# Fitting a minibinder to a bacterial cupin

An exposed β-strand edge poses two chemical problems for a binder. Its backbone needs well-aligned hydrogen-bond partners, and the nonpolar side chains around it need covering without stranding nearby charges away from water. The target here, a bacterial cupin type-2 domain-containing protein, offers such an edge beside a sheet face and a short helix.

Target sequence: MELEQIKQGLVSNVYHLTADKKGALHKHPDHDEIFYCIKGEGVGVLERGEIELSVGKVFIVPAGVMHTVRSSDEIYVASFLVPVVK

Starting 91-residue minibinder: NGDVLAFKVPPDEKELEELVKDMEEAEEKGEEFSIRVKLKINKNMLKQTRKMIKQLEKKAKESAIIRRALRIAYTLEAVLKLKIEDLEKQQ

The two are predicted to dock like this:
């Protein structure tokens, strides 16, 4: 995959999550996802466990792994969906 | 899952505080992020990605999961540079 095609496939978002927003577990079959915590605290939720998230934390989820992000108060996380390169 | 990786990459705290203010303003107005804010997000992440790469390179011989994370980080670094260039053209 050429770099320009990978760039066109990059999806990025910033999520502001609060205690009342409970995203469902999901997966991305063709993208790795990198989360970076900008503000607040929360957890990266996996099928079997949780990863603590706080400011400065990087959380890398390979393609196909079920996950979501939640907070009991609030969190801002940047998310980058990076197309899998073979 | 044993395939995920998480670790700390300390930020520039002042830059993050400014970014959060900009994001909160857009959210309060119900607006999408401006090109300026998108640039800040991508530039901040590029800086953090480069720090992440340095950390991962020191540990790459330790495990396959670290080597995979390093490949993802290299890809992200390359794409962020191009994304920033595209955003700068839109200003």
């Amino acid at each position: 995959m050429e770099l320009e095609q990978i760039k066109q496939g990059l999806v990025s978002n910033v999520y502001h999550l609060t205690a009342d927003k409970k995203g469902a577990l999901h997966k991305h079959p063709d993208h790795d996802e990198i989360f970076y915590c900008i503000k607040g605290e929360g957890v990266g939720v996996l099928e079997r466990g949780e990863i603590e998230l706080s400011v400065g934390k990087v959380f890398i989820v390979p393609a196909g792994v079920m996950h979501t992000v939640r907070s009991s108060d609030e969190i801002y996380v940047a998310s980058f969906l990076v197309p899998v390169v073979k | 899952n044993g395939d995920v990786l998480a670790f700390k990459v300390p930020p520039d705290e002042k830059e993050l505080e400014e970014l959060v203010k900009d994001m909160e303003e857009a959210e309060e107005k119900g607006e999408e992020f401006s090109i300026r804010v998108k640039l800040k997000i991508n530039k901040n992440m590029l800086k953090q990605t480069r720090k992440m790469i340095k950390q991962l390179e020191k540990k790459a011989k330790e495990s396959a999961i670290i080597r995979r994370a390093l490949r993802i980080a290299y890809t992200l670094e390359a794409v962020l540079k191009l994304k920033i260039e595209d955003l700068e053209k839109q200003q």

All structures and binding outcomes here are predicted from models of the complex, not measured.

The binder pairs its own strand with target Gly56, Val58 and Ile60, and sets three helices against the neighboring surface. Each variant is made from, and compared with, the working design, meaning the best sequence so far.

## A69F and L76Y

With A69F and L76Y in place, the binder is predicted to underperform the starting design. In helix 3, binder Phe69 reaches target Ile60 and Pro62, where alanine only grazed Ile60. Binder Tyr76 keeps leucine's contacts with target Ile34 and Phe80 but loses Val82, and binder Phe7 loses its packing against target Val58 and Ile60. The added rings may crowd the interface, though neither can be blamed alone. Both are dropped.

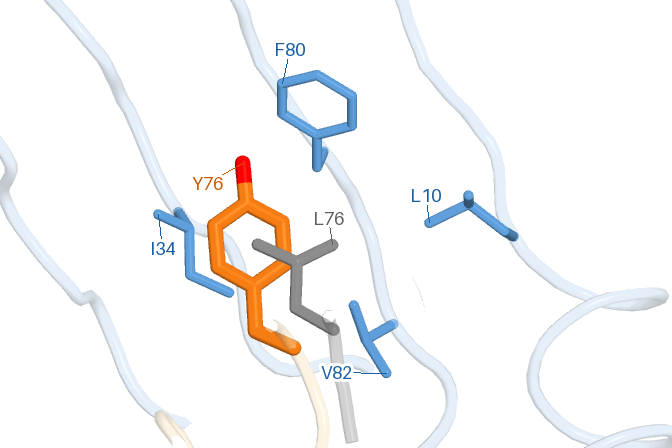
L76Y beside target Leu10, Ile34, Phe80 and Val82, with the old side chain gray, the new one orange and target residues blue. Throughout, dashed lines are the polar contacts of just the one model drawn; a bond that most other predictions lack is treated as absent in the text.

## V4L and V20K

Against the target, the V4L/V20K variant performs far worse in the model than the working design, and is discarded. Binder Val4, in a loop, rests on target Leu46, Phe59 and Val61, whereas leucine finds no lasting partner. In helix 1, binder Lys20 retains valine's contact with target Lys39 and adds Ile38 and Val55. Bringing two positive side chains together beside nonpolar surface plausibly costs more than the packing returns.

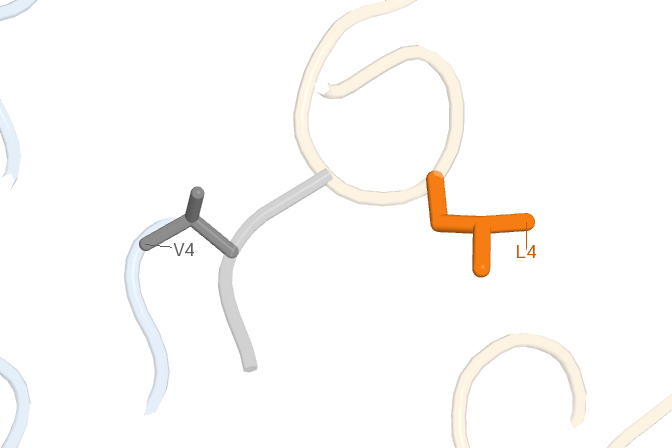
V4L, with the old binder laid onto the new pose and no target residue close enough to draw.

## L19M and I72F

Under L19M and I72F, predicted affinity falls sharply. Binder Met19 in helix 1 settles against target Ile38, which leucine hardly reached. In helix 3, binder Phe72 adds target Ile60 and Val82 to isoleucine's partners, Asp32 and Ile34. However, binder Ala6, Arg68 and Ala78 lose their packing on target Phe59, Pro62 and Leu3, respectively. Local bulk seems to disturb the wider fit, and neither mutation is kept.

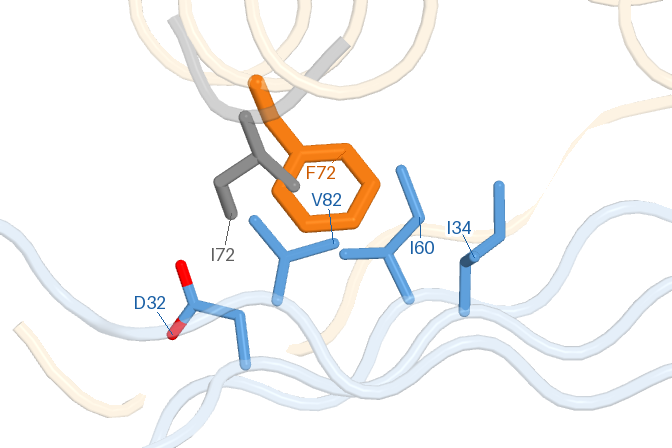
I72F with target Asp32, Ile34, Ile60 and Val82.

## A69V and L76W

With A69V and L76W in place, the binder is expected to fall far short of the working design, which stands. Binder Val69 makes firmer contact with target Ile60. Binder Trp76 stays on target Phe80 but trades Ile34 and Val82 for Ile6 and Leu10. Binder Ala6, Arg68 and Ala78 again lose their packing, suggesting that helix 3 cannot take this added volume without shifting.

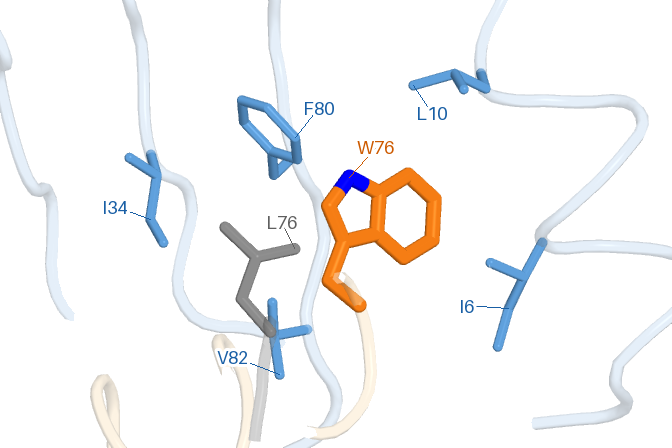
L76W among target Ile6, Leu10, Ile34, Phe80 and Val82.

## T75V

The T75V variant is computed to perform on par with the working design. Valine replaces threonine's hydroxyl with a methyl group, and either residue lies against target Ile6 and Val82. Their shared branched shape apparently matters more than polarity at this helix 3 position. Threonine stays.

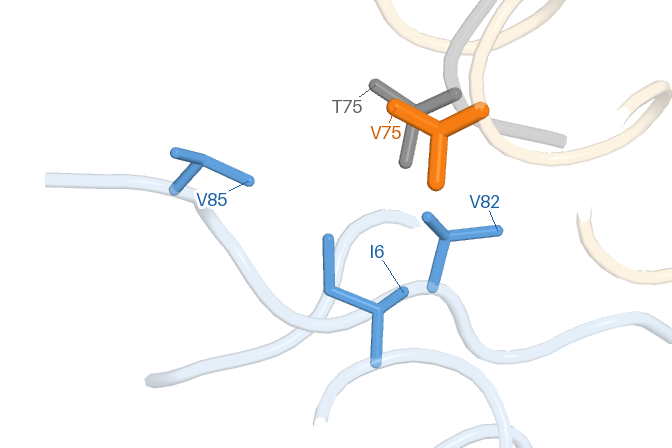
T75V near target Ile6, Val82 and Val85.

## V9L and P11L

Under V9L and P11L, modeled affinity holds steady, so the pair is not adopted. In the loop after the strand, binder Leu9 preserves the backbone hydrogen bond to target Gly56 and the packing on Val58, but loses the bond to Tyr36. Binder Leu11 covers target Val55 and Gly56, which proline only brushed. Target Tyr36 also exchanges binder Gln48 for Thr49 as a hydrogen-bond partner. Gains and losses may simply cancel.

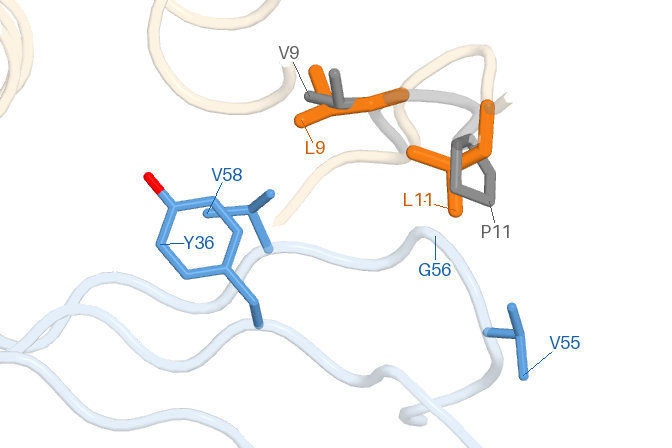
V9L and P11L with target Tyr36, Val55, Gly56 and Val58.

## M23I and I41L

With M23I and I41L in place, the binder is predicted to outbind the working design, and both mutations are carried forward. Binder Ile23 in helix 1 keeps methionine's contacts with target Val14 and Tyr76 but gives up Ile38, which binder Val20 now covers. Binder Leu41 in helix 2 remains on target Val14 and also reaches Phe80.

Elsewhere, binder Ile72 gains target Ile60, while binder Arg68 loses its salt bridge to target Asp32. Both mutations reshape a nonpolar side chain with little change in volume, so a closer fit is a reasonable inference. The credit belongs to the pair.

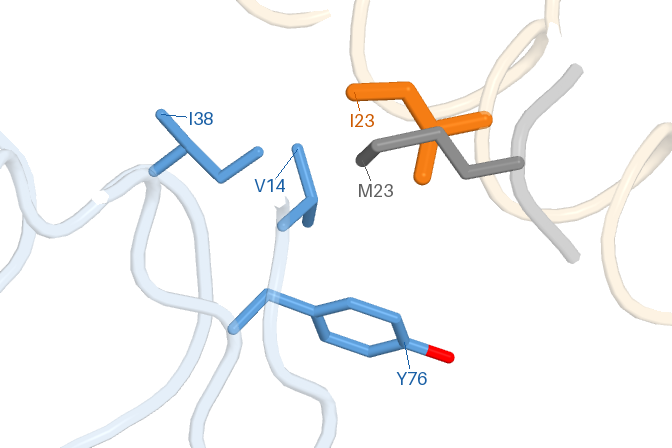
M23I beside target Val14, Ile38 and Tyr76.

## V4M and L5F

Against the target, the V4M/L5F variant is predicted to perform like the new working design, and is set aside. Binder Met4 loses valine's hold on target Leu46 and Phe59. Binder Phe5 adds packing on target Pro62 and retains the strand's hydrogen bond to Ile60. That bond joins backbone atoms, which helps explain how it survives a new side chain.

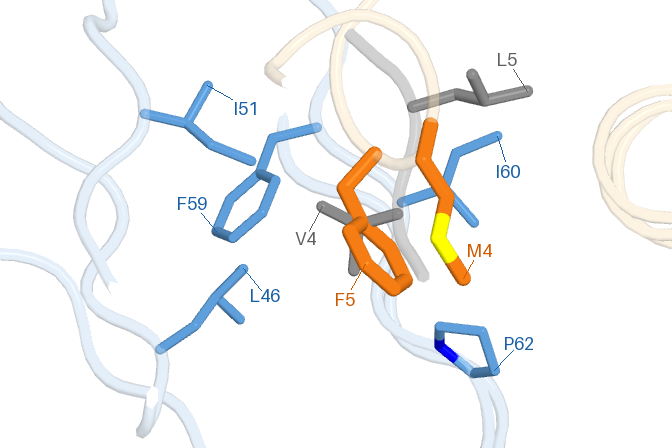
V4M and L5F near target Leu46, Ile51, Phe59, Ile60 and Pro62, with the old binder laid onto the new pose.

## L82D

Under L82D, computed affinity is essentially unchanged. Binder Leu82, late in helix 3, leans on target Leu3 and Lys7, while aspartate makes no persistent contact, even with the oppositely charged lysine. This peripheral packing seems to contribute little. The working design keeps leucine.

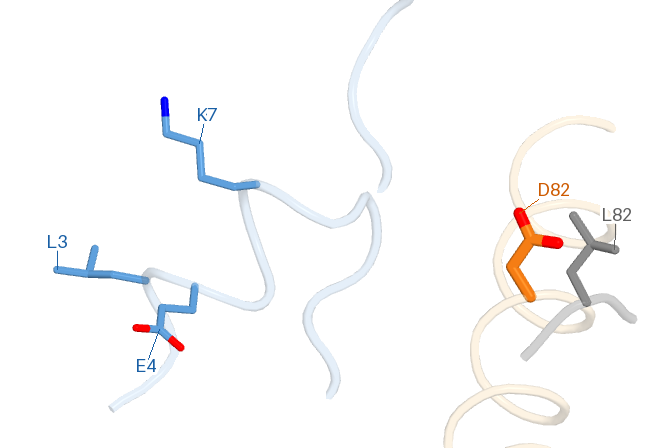
L82D with target Leu3, Glu4 and Lys7.

## A6F and K83W

With A6F and K83W in place, the binder appears in the model to match the working design. On the strand, binder Phe6 keeps target Ile51 but exchanges Phe59 for Lys57. In helix 3, binder Trp83 spreads over target Lys7, Leu10, Ser12 and Phe80, where lysine scarcely met Lys7. Binder Arg68 regains its salt bridge, and binder Ile72 leaves target Ile60. Broader contact brings no evident advantage, and neither ring is retained.

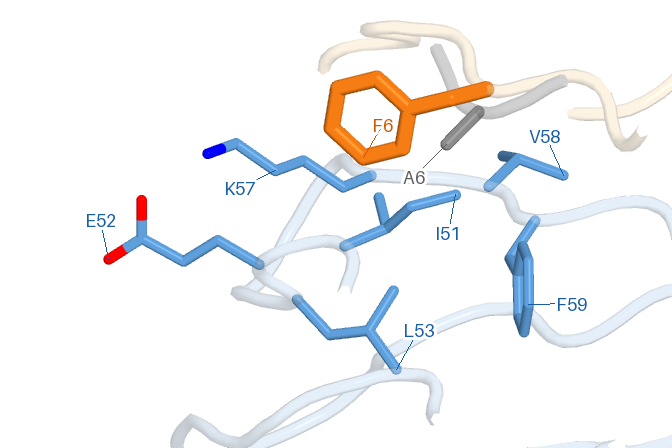
A6F beside target Ile51, Glu52, Leu53, Lys57, Val58 and Phe59.

## V4P

The V4P variant is expected to perform about as well as the working design. Proline restricts the binder's loop and gives up valine's packing on target Leu46 and Phe59. A new salt bridge between binder Asp3 and target Arg48 may compensate, or the lost packing may be worth little. Valine remains.

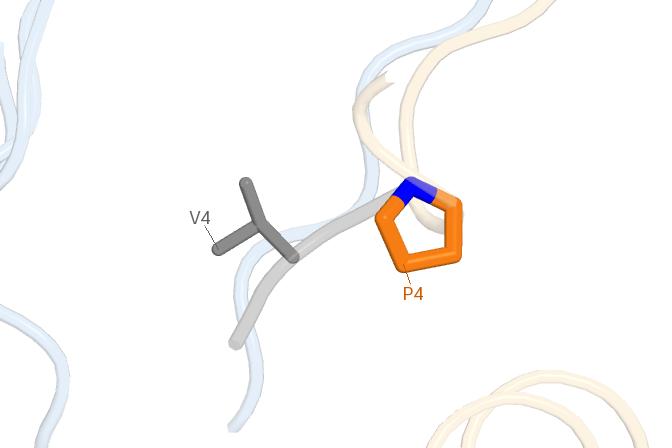
V4P, with the old binder overlaid on the new pose and no target residue near enough to draw.

## E24D and L76V

Under E24D and L76V, predicted affinity goes down, and the pair is rejected. In helix 1, the shorter binder Asp24 loses glutamate's salt bridge to target Lys39 and instead hydrogen-bonds to Tyr76. Binder Val76 still touches target Phe80 but no longer reaches Ile34. Binder Ala6, Val20 and Ile72 also lose some packing, although other contacts form. From this variant alone, either shortened side chain could be responsible.

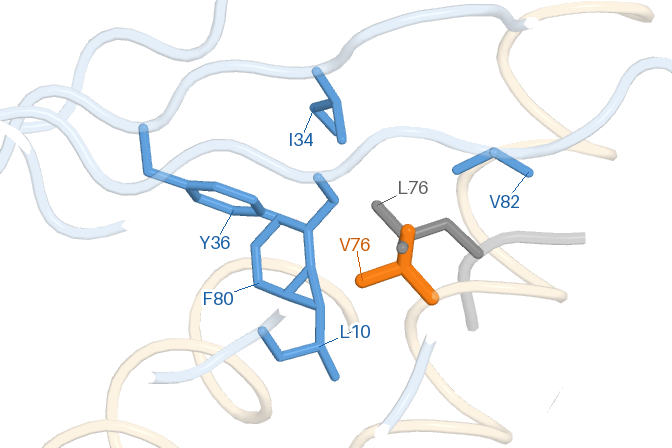
L76V among target Leu10, Ile34, Tyr36, Phe80 and Val82.

## V4T

With V4T in place, the binder is predicted to equal the working design, which is unchanged. Binder Thr4 preserves valine's contacts with target Leu46 and Phe59 and adds Val61. The loop may be exposed enough to accommodate a hydroxyl beside this nonpolar patch.

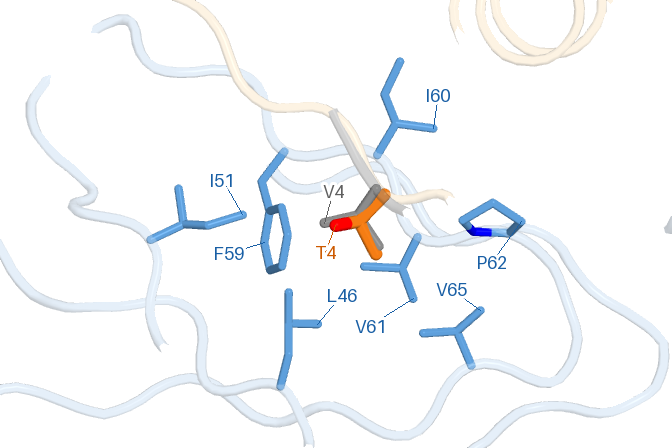
V4T with nearby target residues, including Leu46, Phe59 and Val61.

## I23V

Against the target, the modeled I23V variant performs on par with the working design. Binder Val23 is one carbon smaller than isoleucine yet still meets target Val14 and Tyr76. A compact β-branched side chain seems sufficient here, but with no gain, isoleucine stays.

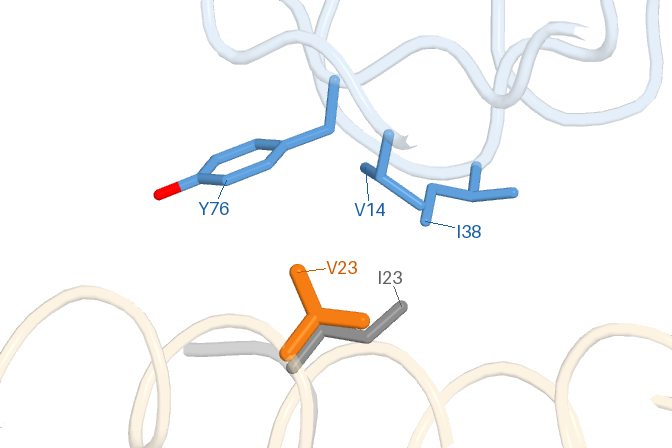
I23V beside target Val14, Ile38 and Tyr76.

## V4L

Under V4L alone, expected affinity holds steady, and the mutation is not kept. Binder Leu4 touches target Leu46 but loses Phe59, while binder Leu5 and Leu80 gain packing on target Ile60 and Leu10, respectively. This tolerance points toward V20K as the main liability in the earlier V4L/V20K pair, although the working design has changed since that comparison.

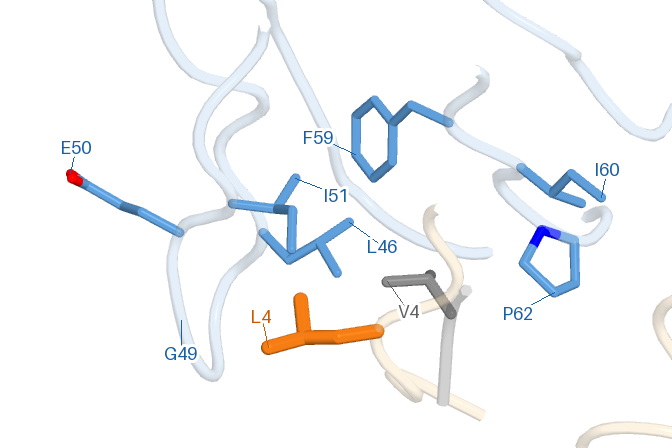
V4L with surrounding target residues, including Leu46, Ile51 and Phe59.

## E24D

With only E24D in place, the binder is computed to match the working design, so glutamate stays. Binder Asp24 again trades the salt bridge with target Lys39 for a hydrogen bond to target Tyr76, which loses its bond to binder Glu27. Because E24D is tolerated in the same background, the E24D/L76V decline probably arises from L76V, alone or in combination.

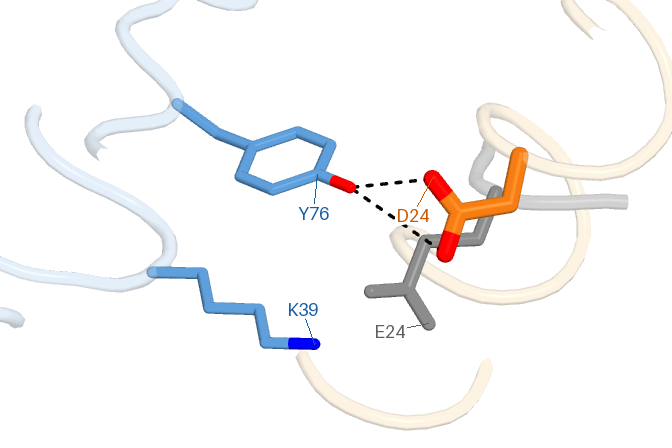
E24D with target Lys39 and Tyr76.

## V79G

Against the target, the V79G variant is predicted to perform better than the working design, and replaces it. Binder Val79 in helix 3 presses on target Ile6, Lys7 and Leu10, whereas glycine only skims Ile6 and Leu10. The gains lie elsewhere along the helix: binder Ile72 reaches target Val82, binder Leu76 meets target Leu10, and binder Lys83 hydrogen-bonds to the backbone of target Lys7.

Glycine usually destabilizes a helix. Here, removing the side chain may let helix 3 sit closer to the target, repaying that cost through its neighbors.

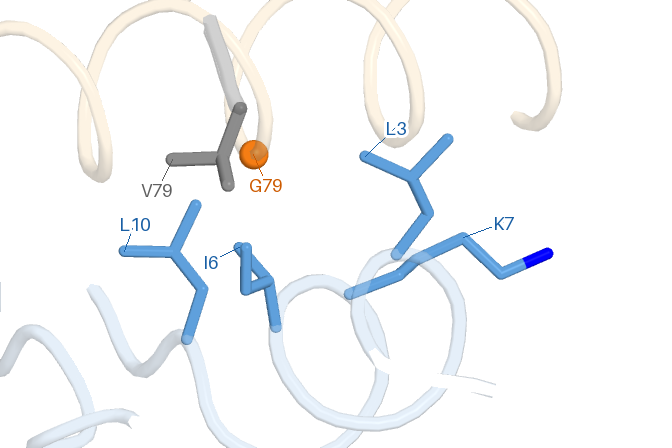
V79G facing target Leu3, Ile6, Lys7 and Leu10.

## E18S

Under E18S, predicted affinity stays level. Neither glutamate nor serine at this helix 1 position keeps any contact with the target, consistent with a charge that has little role in binding. The mutation is not adopted.

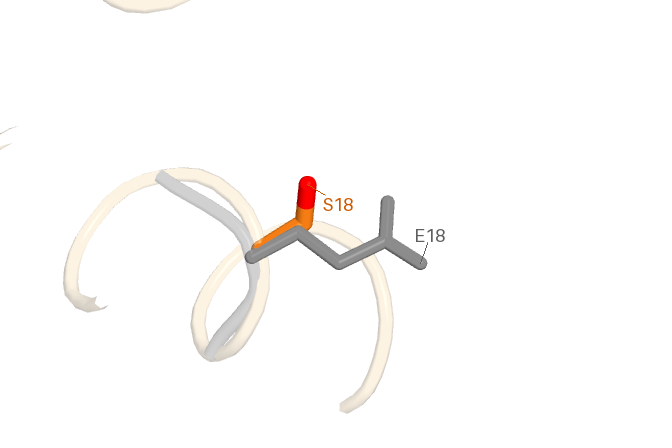
E18S, with no target residue close enough to draw.

## R68I

With R68I in place, the binder is expected to match the working design. Binder Arg68 in helix 3 lies against target Pro62, which isoleucine hardly reaches. The salt bridge to target Asp32 is already absent from the working design, which may explain why removing the charge matters little. Arginine is retained.

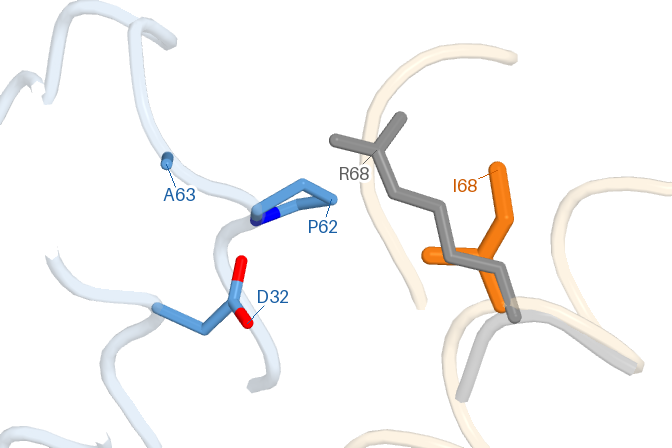
R68I near target Asp32, Pro62 and Ala63.

## What the target asks of a binder

The best design overall carries M23I, I41L and V79G. It is predicted to bind far better than the starting design, and its interface is modeled with confidence.

Final sequence: NGDVLAFKVPPDEKELEELVKDIEEAEEKGEEFSIRVKLKLNKNMLKQTRKMIKQLEKKAKESAIIRRALRIAYTLEAGLKLKIEDLEKQQ

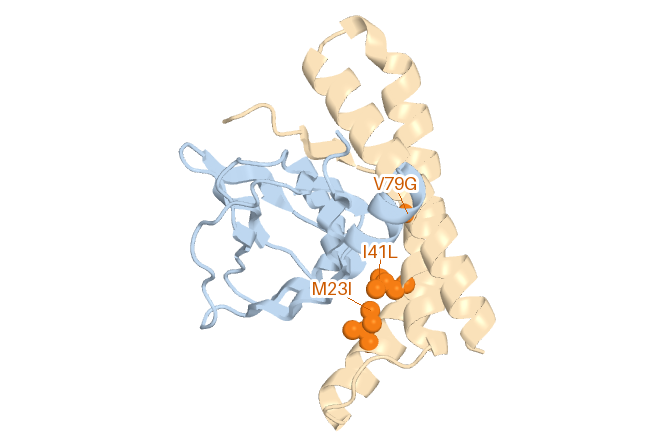
The whole final complex, with the target pale blue, the binder pale orange and side chains that differ from the start as orange spheres.

The predictions favor a binder that pairs the backbone of positions 5, 7 and 9 with target Ile60, Val58 and Gly56, with binder Phe7 covering the adjoining side chains. On the sheet face, they favor moderately sized aliphatic residues: isoleucine or valine at binder position 23 against target Val14 and Tyr76, together with binder Leu41 against target Val14 and Phe80. Polar contacts border this packing, joining binder Glu27 to target His16 and Tyr76, binder Gln48 to target Tyr36, and binder Asp86 to target Lys7.

Along helix 3, the preferred arrangement sets binder Ile72 and Leu76 over target Ile34 and Val82, with binder Gly79 leaving room for the target's helix. Every variant replacing Leu76, whether with a larger or smaller residue, is predicted to bind less well, though each carries a second mutation. Binder positions 4, 18, 24, 68, 75 and 82 tolerate the single substitutions tried.

The predictions argue against aromatic bulk at binder positions 69, 72 and 76, against shortening Leu76, and probably against lysine at position 20 beside target Lys39, all inferred from paired mutations. They favor side chains sized so that the strand and helices can sit against the target together.